Researcher: The target is a GYD domain-containing protein from Rhodobacterales: MKKHFMCTHTWASEEARVAFFEQSAGMTDRQLFDGMQTDRAELLANWMGKEDFFYCHWFAESDDAIFEALDQLGLNEIMVSMPNEMQRYVRHDNIKDEVLGNPYE

The starting binder is this nanobody: QLQLQESGPGLVKPSETLSLTCTVSGGSISGTIANWGWIRQPPGKGLEWIGHIDFNERTKYNPSLENRVTISVDTSKNQFSLKLSSVTAADTAVYYCARLKIFSLKIDHRGQGTLVTVSS

This is the structural model for those sequences.
């Protein structure tokens, strides 16, 4: 069963960051998201700023499933990833009139 | 299951153009986020990267060969090709086609290889 993960991704080095954007030149967001798709892991969102780290929302069976998906494109060679499972998942577009869930219970 | 198969003449005369085709089956070049590349191994020597073509048909070549090399793709035939002009005996090698991961450049699939001899 798939679970929600918030993943922090940190470039392994400045050289790795530069290589990523050079190698991905002309790649669309659809291509990147589709290229990361496996039976066990789905990339749902990517948020990237101007720092040496960025965030992705994964829906995946496990940490290992996320690393498998990243490995398909060779991404584990150029970044360090820290998946964190999240039990409470609320977005502006899926709000329900429910009492706040407590993941510690 | 993805398979790559090299085809082309096994004998090429000096100064002519070596031409090889890689036929991809069990998968599609179109829409795959990967590099499609050529590698060779001269007799008694290590592997030498020739070049590759990416998902947007952008090419990158080994600097020692770049003025003689053309790599292209024909998505309608699910094939990619190598042309190496002005060959000499030094270009005698086993030639392999390969799929490489886009961000690590590691080979994930490779053909069986085909020997090309440059001789009169």
């Amino acid at each position: 069963m798939k679970k929600h993960f918030m993943c922090t991704h940190t470039w392994a080095s400045e050289e790795a960051r530069v290589a990523f954007f050079e190698q991905s030149a002309g790649m669309t967001d659809r291509q990147l998201f589709d290229g990361m798709q496996t039976d066990r892991a789905e990339l749902l969102a990517n948020w990237m700023g101007k720092e040496d780290f960025f965030y992705c929302h994964w829906f995946a069976e496990s940490d290992d499933a996320i690393f498998e998906a990243l490995d398909q494109l060779g991404l584990n060679e150029i970044m360090v990833s820290m998946p964190n499972e999240m039990q409470r998942y609320v977005r502006h577009d899926n709000i329900k009139d429910e009492v706040l869930g407590n993941p510690y219970e | 299951q993805l398979q790559l198969q090299e085809s082309g003449p096994g004998l090429v005369k000096p100064s002519e153009t070596l031409s090889l085709t890689c036929t991809v089956s069990g998968g599609s070049i179109s829409g795959t986020i990967a590099n499609w590349g050529w590698i060779r191994q001269p007799p008694g020597k290590g592997l030498e990267w020739i070049g590759h073509i990416d998902f947007n048909e952008r090419t990158k070549y080994n600097p020692s060969l770049e003025n003689r090399v053309t790599i292209s793709v024909d998505t309608s035939k699910n094939q990619f090709s190598l042309k190496l002009s002005s060959v000499t005996a030094a270009d005698t090698a086993v030639y392999y086609c390969a799929r490489l991961k886009i961000f690590s450049l590691k080979i994930d699939h490779r053909g069986q290889g085909t020997l090309v001899t440059v001789s009169s």

Where do they meet?

Modeller: At a mostly helical site drawn from target residues F20 to M36 and D71 to I78. It has hydrophobic side chains, including F20, M27, L32, L73, L75 and I78, alongside the acidic D71 and E77. All three binder CDR loops reach it. Numbering runs sequentially along each chain, with no antibody scheme. Every structure and binding effect here is computed, not measured.

Researcher: Each round mutates the parent sequence, meaning the best binder so far. What do F55T and N56D do?

Modeller: In CDR2, F55 rests on target M27 and Q31, and N56 hydrogen-bonds to the backbone of target G26. Predicted affinity is lower with these mutations. The variant has no reliable pose, but losing the aromatic cover over M27 may contribute.

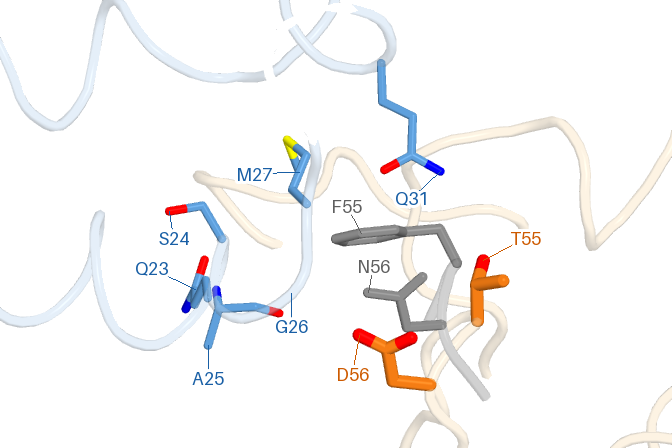
F55T and N56D near target G26, M27 and Q31, with old side chains gray, new ones orange and target residues blue. Only one of the repeated predictions is pictured each time, with dashes for its possible hydrogen bonds; only those that persist from model to model count as bonds in the text.

Researcher: What about I33Q with F103M?

Modeller: I33, in CDR1, touches target Q31 and L73. F103, in CDR3, sits among target F20, M27, L73, L75 and I78, with a backbone hydrogen bond to L73. Predicted binding is essentially unchanged, so the parent sequence stays. Q33 bonds to the target's G35 backbone, while M103 keeps the L73 bond and much of the packing. A long, flexible hydrophobic side chain can apparently stand in for the ring.

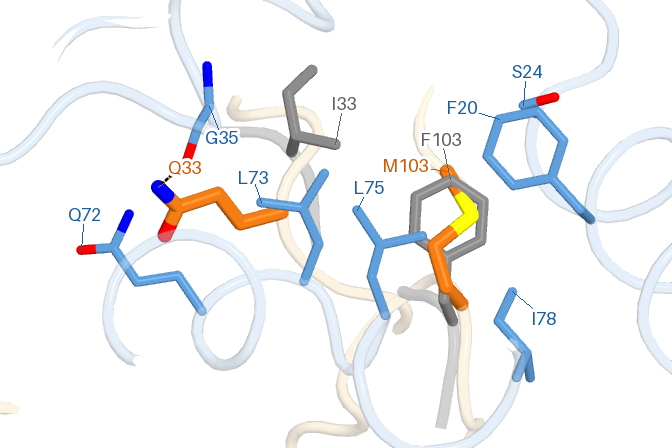
I33Q and F103M with target F20, G35, L73 and L75.

Researcher: And I33T with R58Q?

Modeller: I33 lies against target Q31 and L73, while R58, in CDR2, touches target A25 and bonds to the Q23 backbone. The pair is predicted to be deleterious. T33 meets M27 and L73 and bonds to the Q31 backbone, but Q58 makes no lasting contact, which may be the cost.

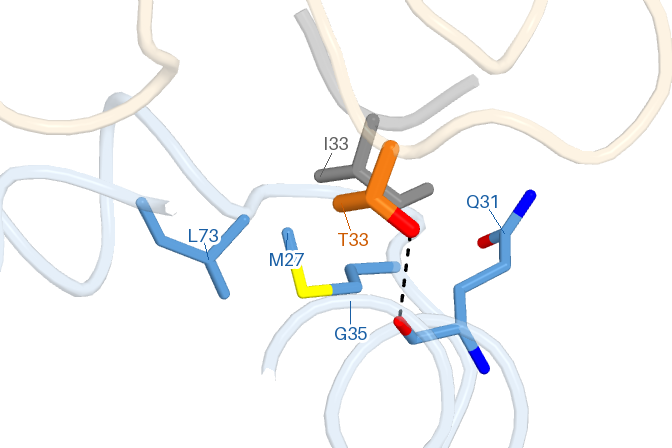
I33T with target M27, Q31, G35 and L73.

Researcher: How do R58I and F103V fare?

Modeller: R58 reaches target Q23 and A25, and F103 occupies the hydrophobic patch around F20 and L75. By the model, this variant is far less likely to bind. It cannot be placed with confidence; valine is probably too short to span the patch.

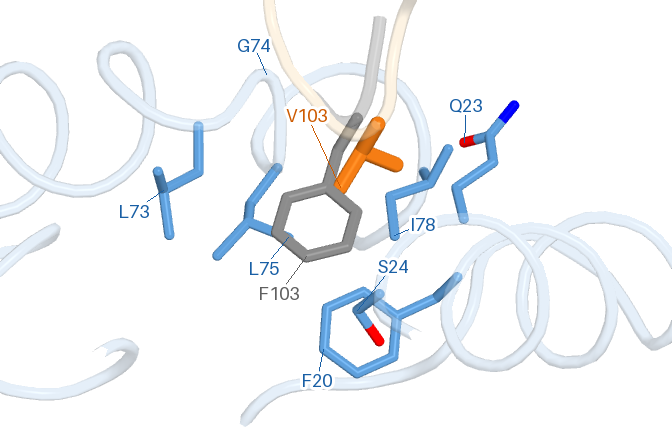
F103V with target F20, L73, L75 and I78.

Researcher: What happens with F103D and L105I?

Modeller: F103 covers that same patch, whereas L105 only grazes target Q23. Predicted binding is greatly reduced, and no dependable pose emerges. Aspartate is the likelier culprit, since burying a charge among hydrophobic residues strips away its water with little in return.

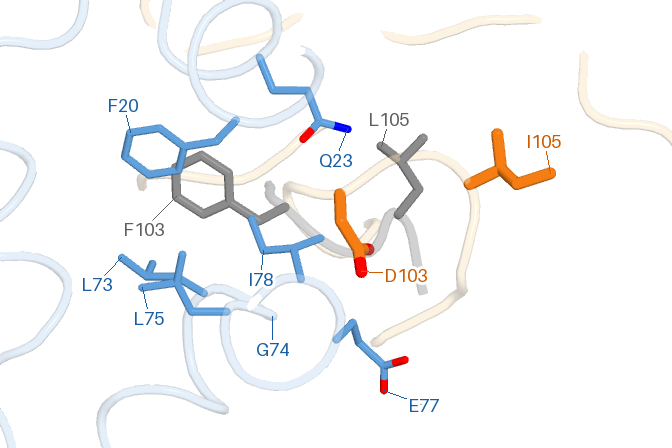
F103D and L105I laid onto the parent's pose, near target F20, Q23 and L75.

Researcher: What of I102W and S104R?

Modeller: These flank binder F103, with I102 against target L73 and S104 against G74 and E77. Predicted affinity is much lower. There is no trustworthy pose to inspect, though two bulky neighbours might keep F103 from seating.

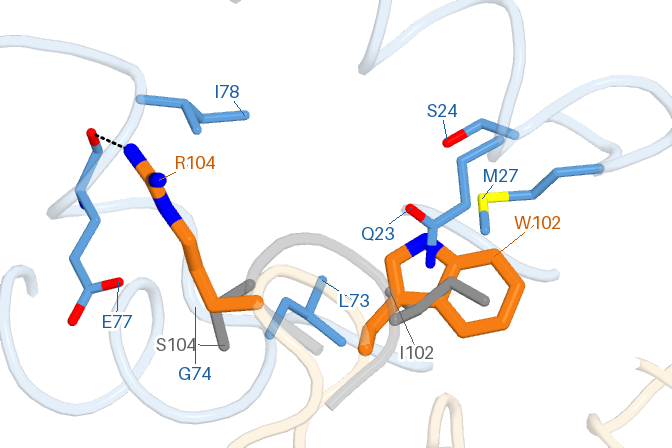
I102W and S104R with target Q23, L73, G74 and E77.

Researcher: And I102K with L105G?

Modeller: I102 contacts target L73, and L105 brushes Q23. Predicted binding is improved, and this becomes the parent sequence. K102 lies along target Q23 and bonds to its backbone, which binder R58 stops doing. G105 has no stable contact, and binder I33 gains target M27. Lysine's long chain and polar tip may suit this edge of the patch, although glycine could also help the loop bend.

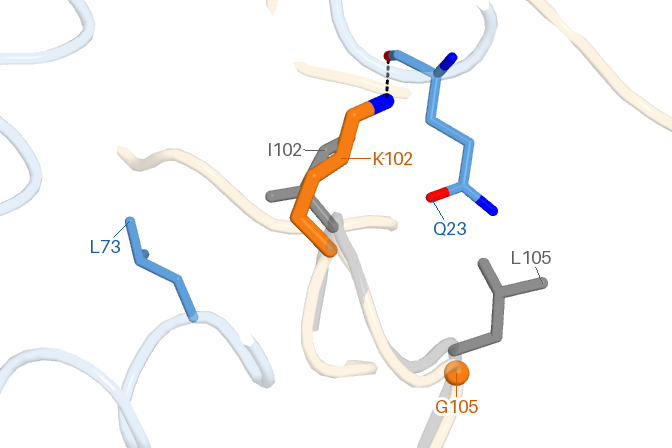
I102K and L105G with target Q23 and L73.

Researcher: What do K101P and K102M do?

Modeller: K101 forms a salt bridge and a hydrogen bond with target D71 and touches G74, while K102 bonds to the Q23 backbone. The model makes this variant less likely to bind. P101 rests on L73 and M102 on Q23, but those polar links are gone. Neither replacement carries a charge or a side-chain hydrogen-bond donor, which plausibly explains the loss.

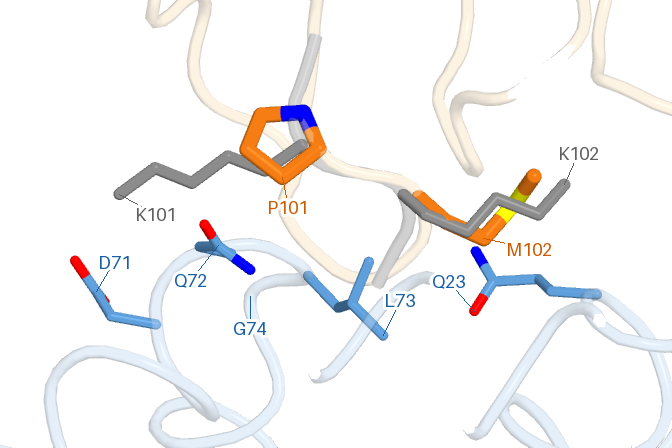
K101P and K102M with target Q23, D71 and L73.

Researcher: How about R58Y with F103W?

Modeller: R58 now bonds to the backbone of target E22 and A25, and F103 still lies in the hydrophobic patch. Predicted affinity is higher, so both mutations carry forward. Y58 lies over target A25 and G26. W103 keeps the L73 backbone bond, extends to M27 and L32, and hydrogen-bonds to S24. The larger ring, with its NH donor, probably fills the site better, though tyrosine may share the credit.

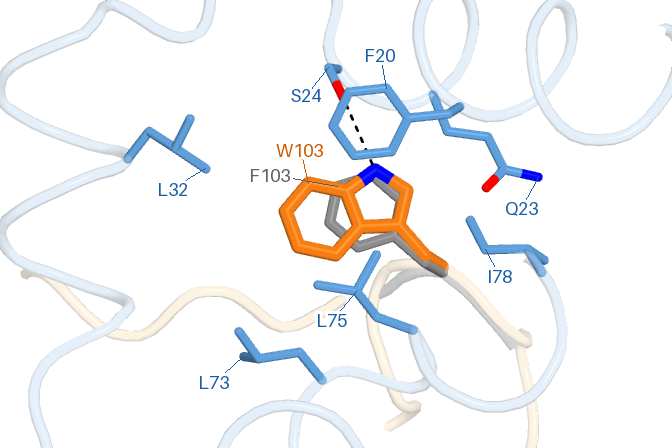
F103W with target F20, S24, L32 and L73.

Researcher: What follows from I33V and W103T?

Modeller: I33 now touches target M27, L32, G35 and L73, and W103 spans the patch from F20 to I78. The combination is predicted to be strongly deleterious. No convincing pose results, and small, polar threonine presumably cannot replace tryptophan's broad surface.

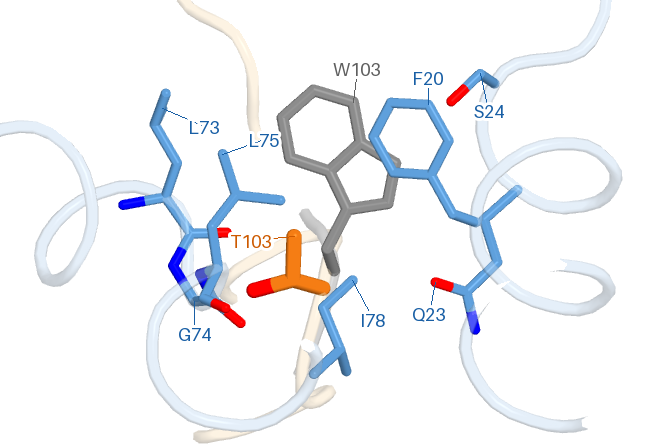
W103T laid onto the parent's pose, among target F20, S24, L73 and L75.

Researcher: And S104Y with K106F?

Modeller: S104 sits against target G74 and hydrogen-bonds to E77, with which K106 forms a salt bridge. Predicted binding is sharply reduced, and the binder's placement is uncertain. Crowding at G74 or the loss of polar partners for E77 could be responsible.

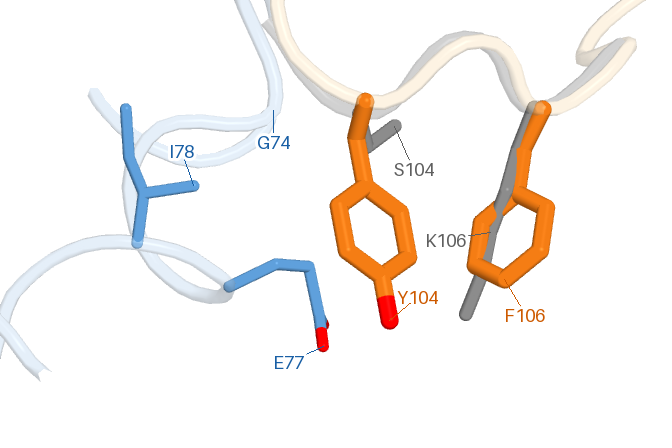
S104Y and K106F with target G74, E77 and I78.

Researcher: What about I33V paired with K102R?

Modeller: I33 meets target M27, L32, G35 and L73, and K102 bonds to the Q23 backbone. This round gives lower predicted affinity. R102 keeps that bond and adds a backbone bond to L73, but V33 no longer reaches M27 or L32, and binder Y58 loses target A25. The lost packing seems the likelier cause.

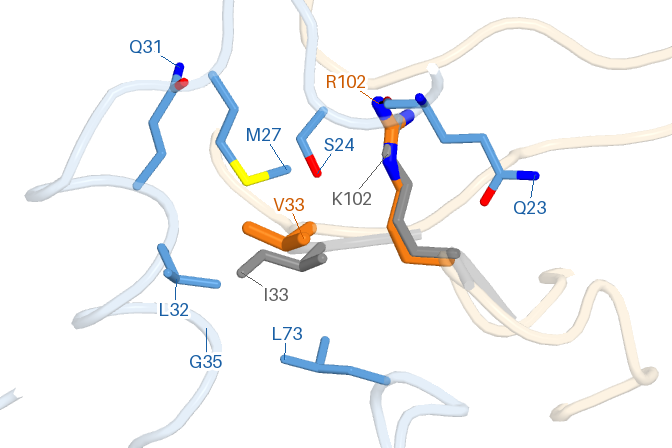
I33V and K102R with target Q23, M27, L32 and L73.

Researcher: How do I33L and K106E fare?

Modeller: I33 has those same contacts, and K106 pairs with target E77. Together the mutations are predicted to be beneficial, and they join the parent sequence. L33 keeps M27, L32 and G35 but gives up L73, while E106 puts a negative charge near E77, which would ordinarily repel. The contacts do not explain this gain.

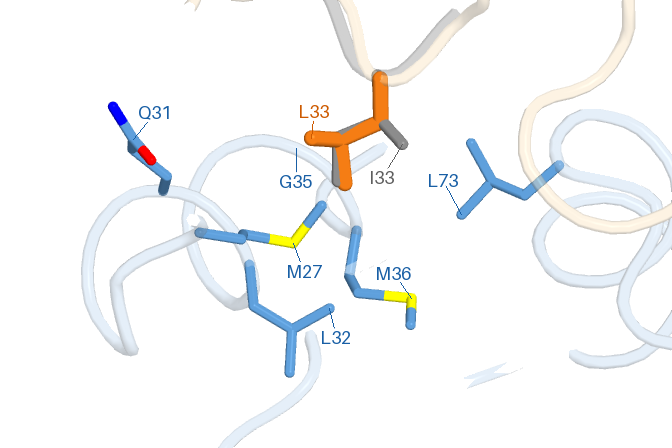
I33L with target M27, L32, G35 and M36.

Researcher: What happens with F55G and S104R?

Modeller: F55 leans on target Q31, and S104 on G74. The variant is much less likely to bind, by the model, and has no settled pose. Glycine removes the ring from CDR2, and arginine may be too large beside G74, despite the acidic E77 nearby.

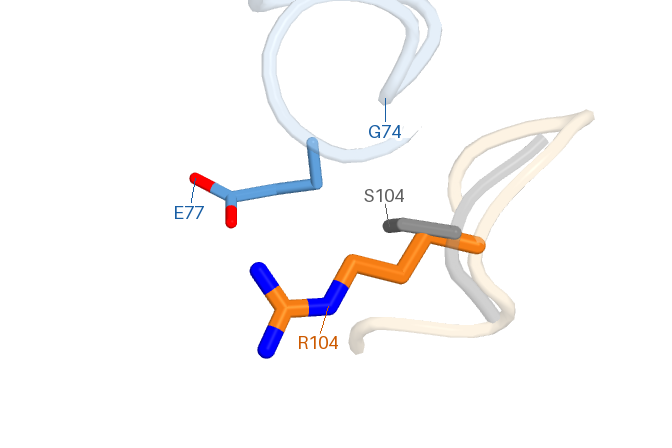
S104R with target G74 and E77.

Researcher: And W103F with S104T?

Modeller: Besides filling the patch, W103 now hydrogen-bonds to both target S24 and the F20 backbone. S104 touches G74. Predicted affinity is far lower. F103 lacks those two bonds and misses M27 and L32, while T104 touches G74 and E77. Binder K102 also loses a backbone bond to target L73 that the parent has. Both a smaller ring and a nudged loop may count.

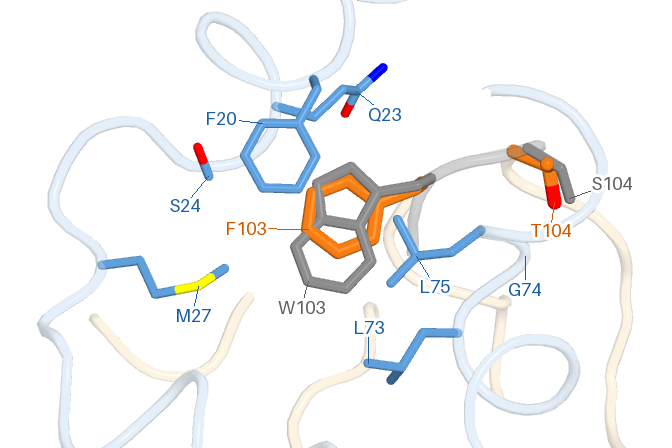
W103F and S104T with target F20, S24, M27 and G74.

Researcher: What do K102G and W103F do?

Modeller: K102 bonds to the backbones of target Q23 and L73, and W103 sits in the patch beside them. Predicted binding is heavily reduced. Without a credible pose the reason is tentative, but glycine may loosen the loop just as the smaller ring gives up contact.

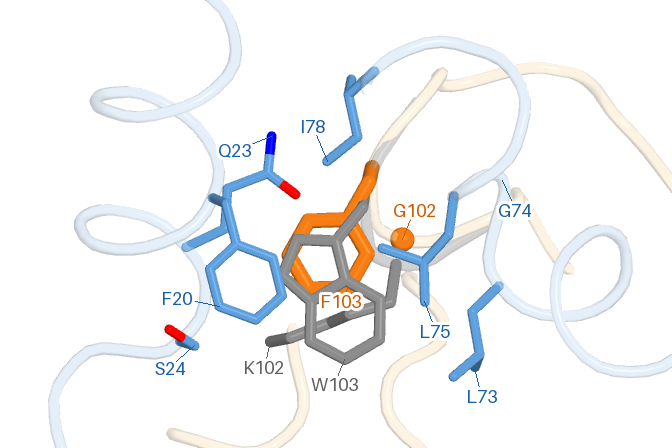
K102G and W103F with target F20, Q23, S24 and L73.

Researcher: How about L33N and N56L?

Modeller: L33 contacts target M27, L32 and G35, and N56 now hydrogen-bonds to Q31. These mutations are predicted to be highly deleterious. N33 touches G35 and L73, L56 touches G26 without the Q31 bond, and binder W103 loses target M27. Binder T32 gains backbone bonds to the target, but these apparently cannot make up for the lost hydrophobic packing and N56 bond.

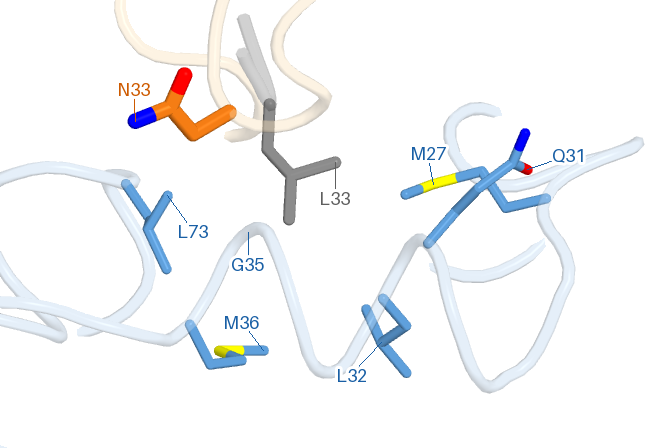
L33N with target M27, L32, G35 and L73.

Researcher: What of Y58F with S104T?

Modeller: Y58 rests on target A25, and S104 on G74. The model rates the variant far less likely to bind. F58 touches A25 and G26, and T104 touches G74 and E77, so local packing hardly explains it. As in the other round with S104T, binder K102 loses its backbone bond to target L73, suggesting that the extra methyl shifts CDR3. Losing tyrosine's hydroxyl may also matter.

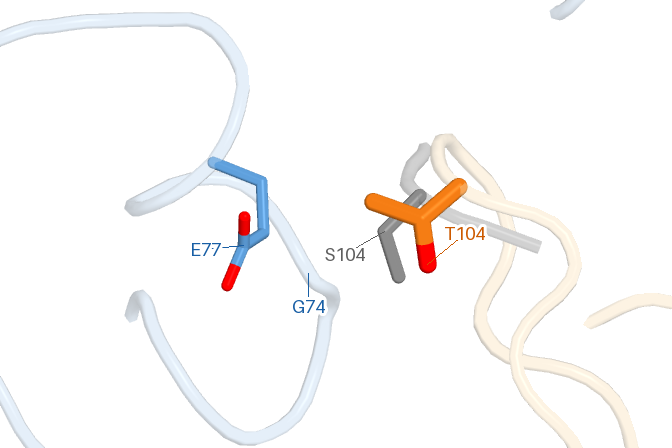
S104T with target G74 and E77.

Researcher: And K101L with S104R?

Modeller: K101 pairs with target D71 and lies along Q72 and G74, and S104 also meets G74. Predicted affinity is much lower, with no reliable pose. Leucine cannot form the salt bridge, and arginine may again crowd the loop.

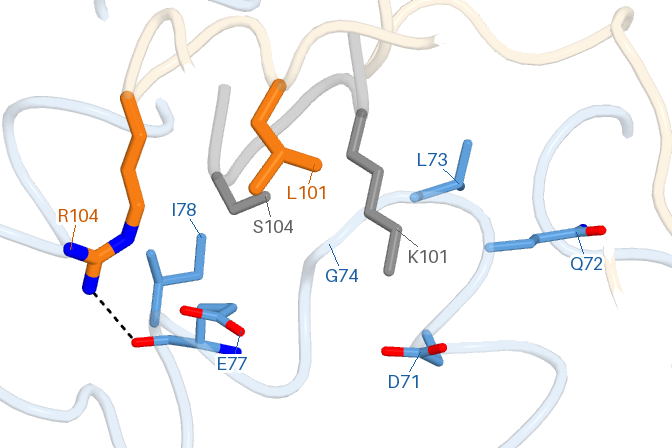
K101L and S104R with target D71, Q72, G74 and E77.

Researcher: Which design is best overall?

Modeller: The one carrying I33L, R58Y, I102K, F103W, L105G and K106E. Its predicted binding is greatly improved over the start, and its modelled interface is moderately confident. Its sequence is: QLQLQESGPGLVKPSETLSLTCTVSGGSISGTLANWGWIRQPPGKGLEWIGHIDFNEYTKYNPSLENRVTISVDTSKNQFSLKLSSVTAADTAVYYCARLKKWSGEIDHRGQGTLVTVSS

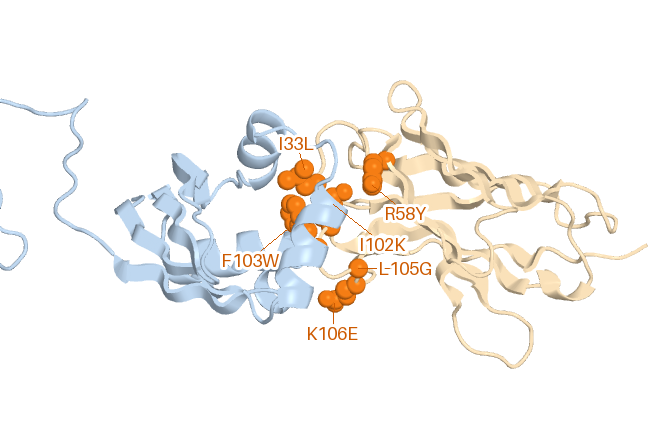
The final complex, with the target pale blue, the binder pale orange and side chains that differ from the start as orange spheres.

Researcher: What does this target want from a binder?

Modeller: The mutations come in pairs, so each position's role is inferred. The predictions favor a large hydrophobic side chain at binder position 103, preferably tryptophan, which covers the patch around target F20, M27, L32 and L75 and also donates a hydrogen bond. Around it they favor lysine at 101 for target D71, lysine at 102 for the Q23 backbone, and a small serine at 104 against G74, with the CDR3 backbone bonded to L73.

Outside CDR3, they favor leucine at 33 reaching target M27 and L32, phenylalanine at 55 and asparagine at 56 against Q31, and tyrosine at 58 over A25. Binder position 105 appears to need no side chain, and the salt bridge from 106 to target E77 seems dispensable. The predictions argue against small or charged residues at 103, anything bulkier than serine at 104, shorter side chains at 33, and giving up the positive charge at 101.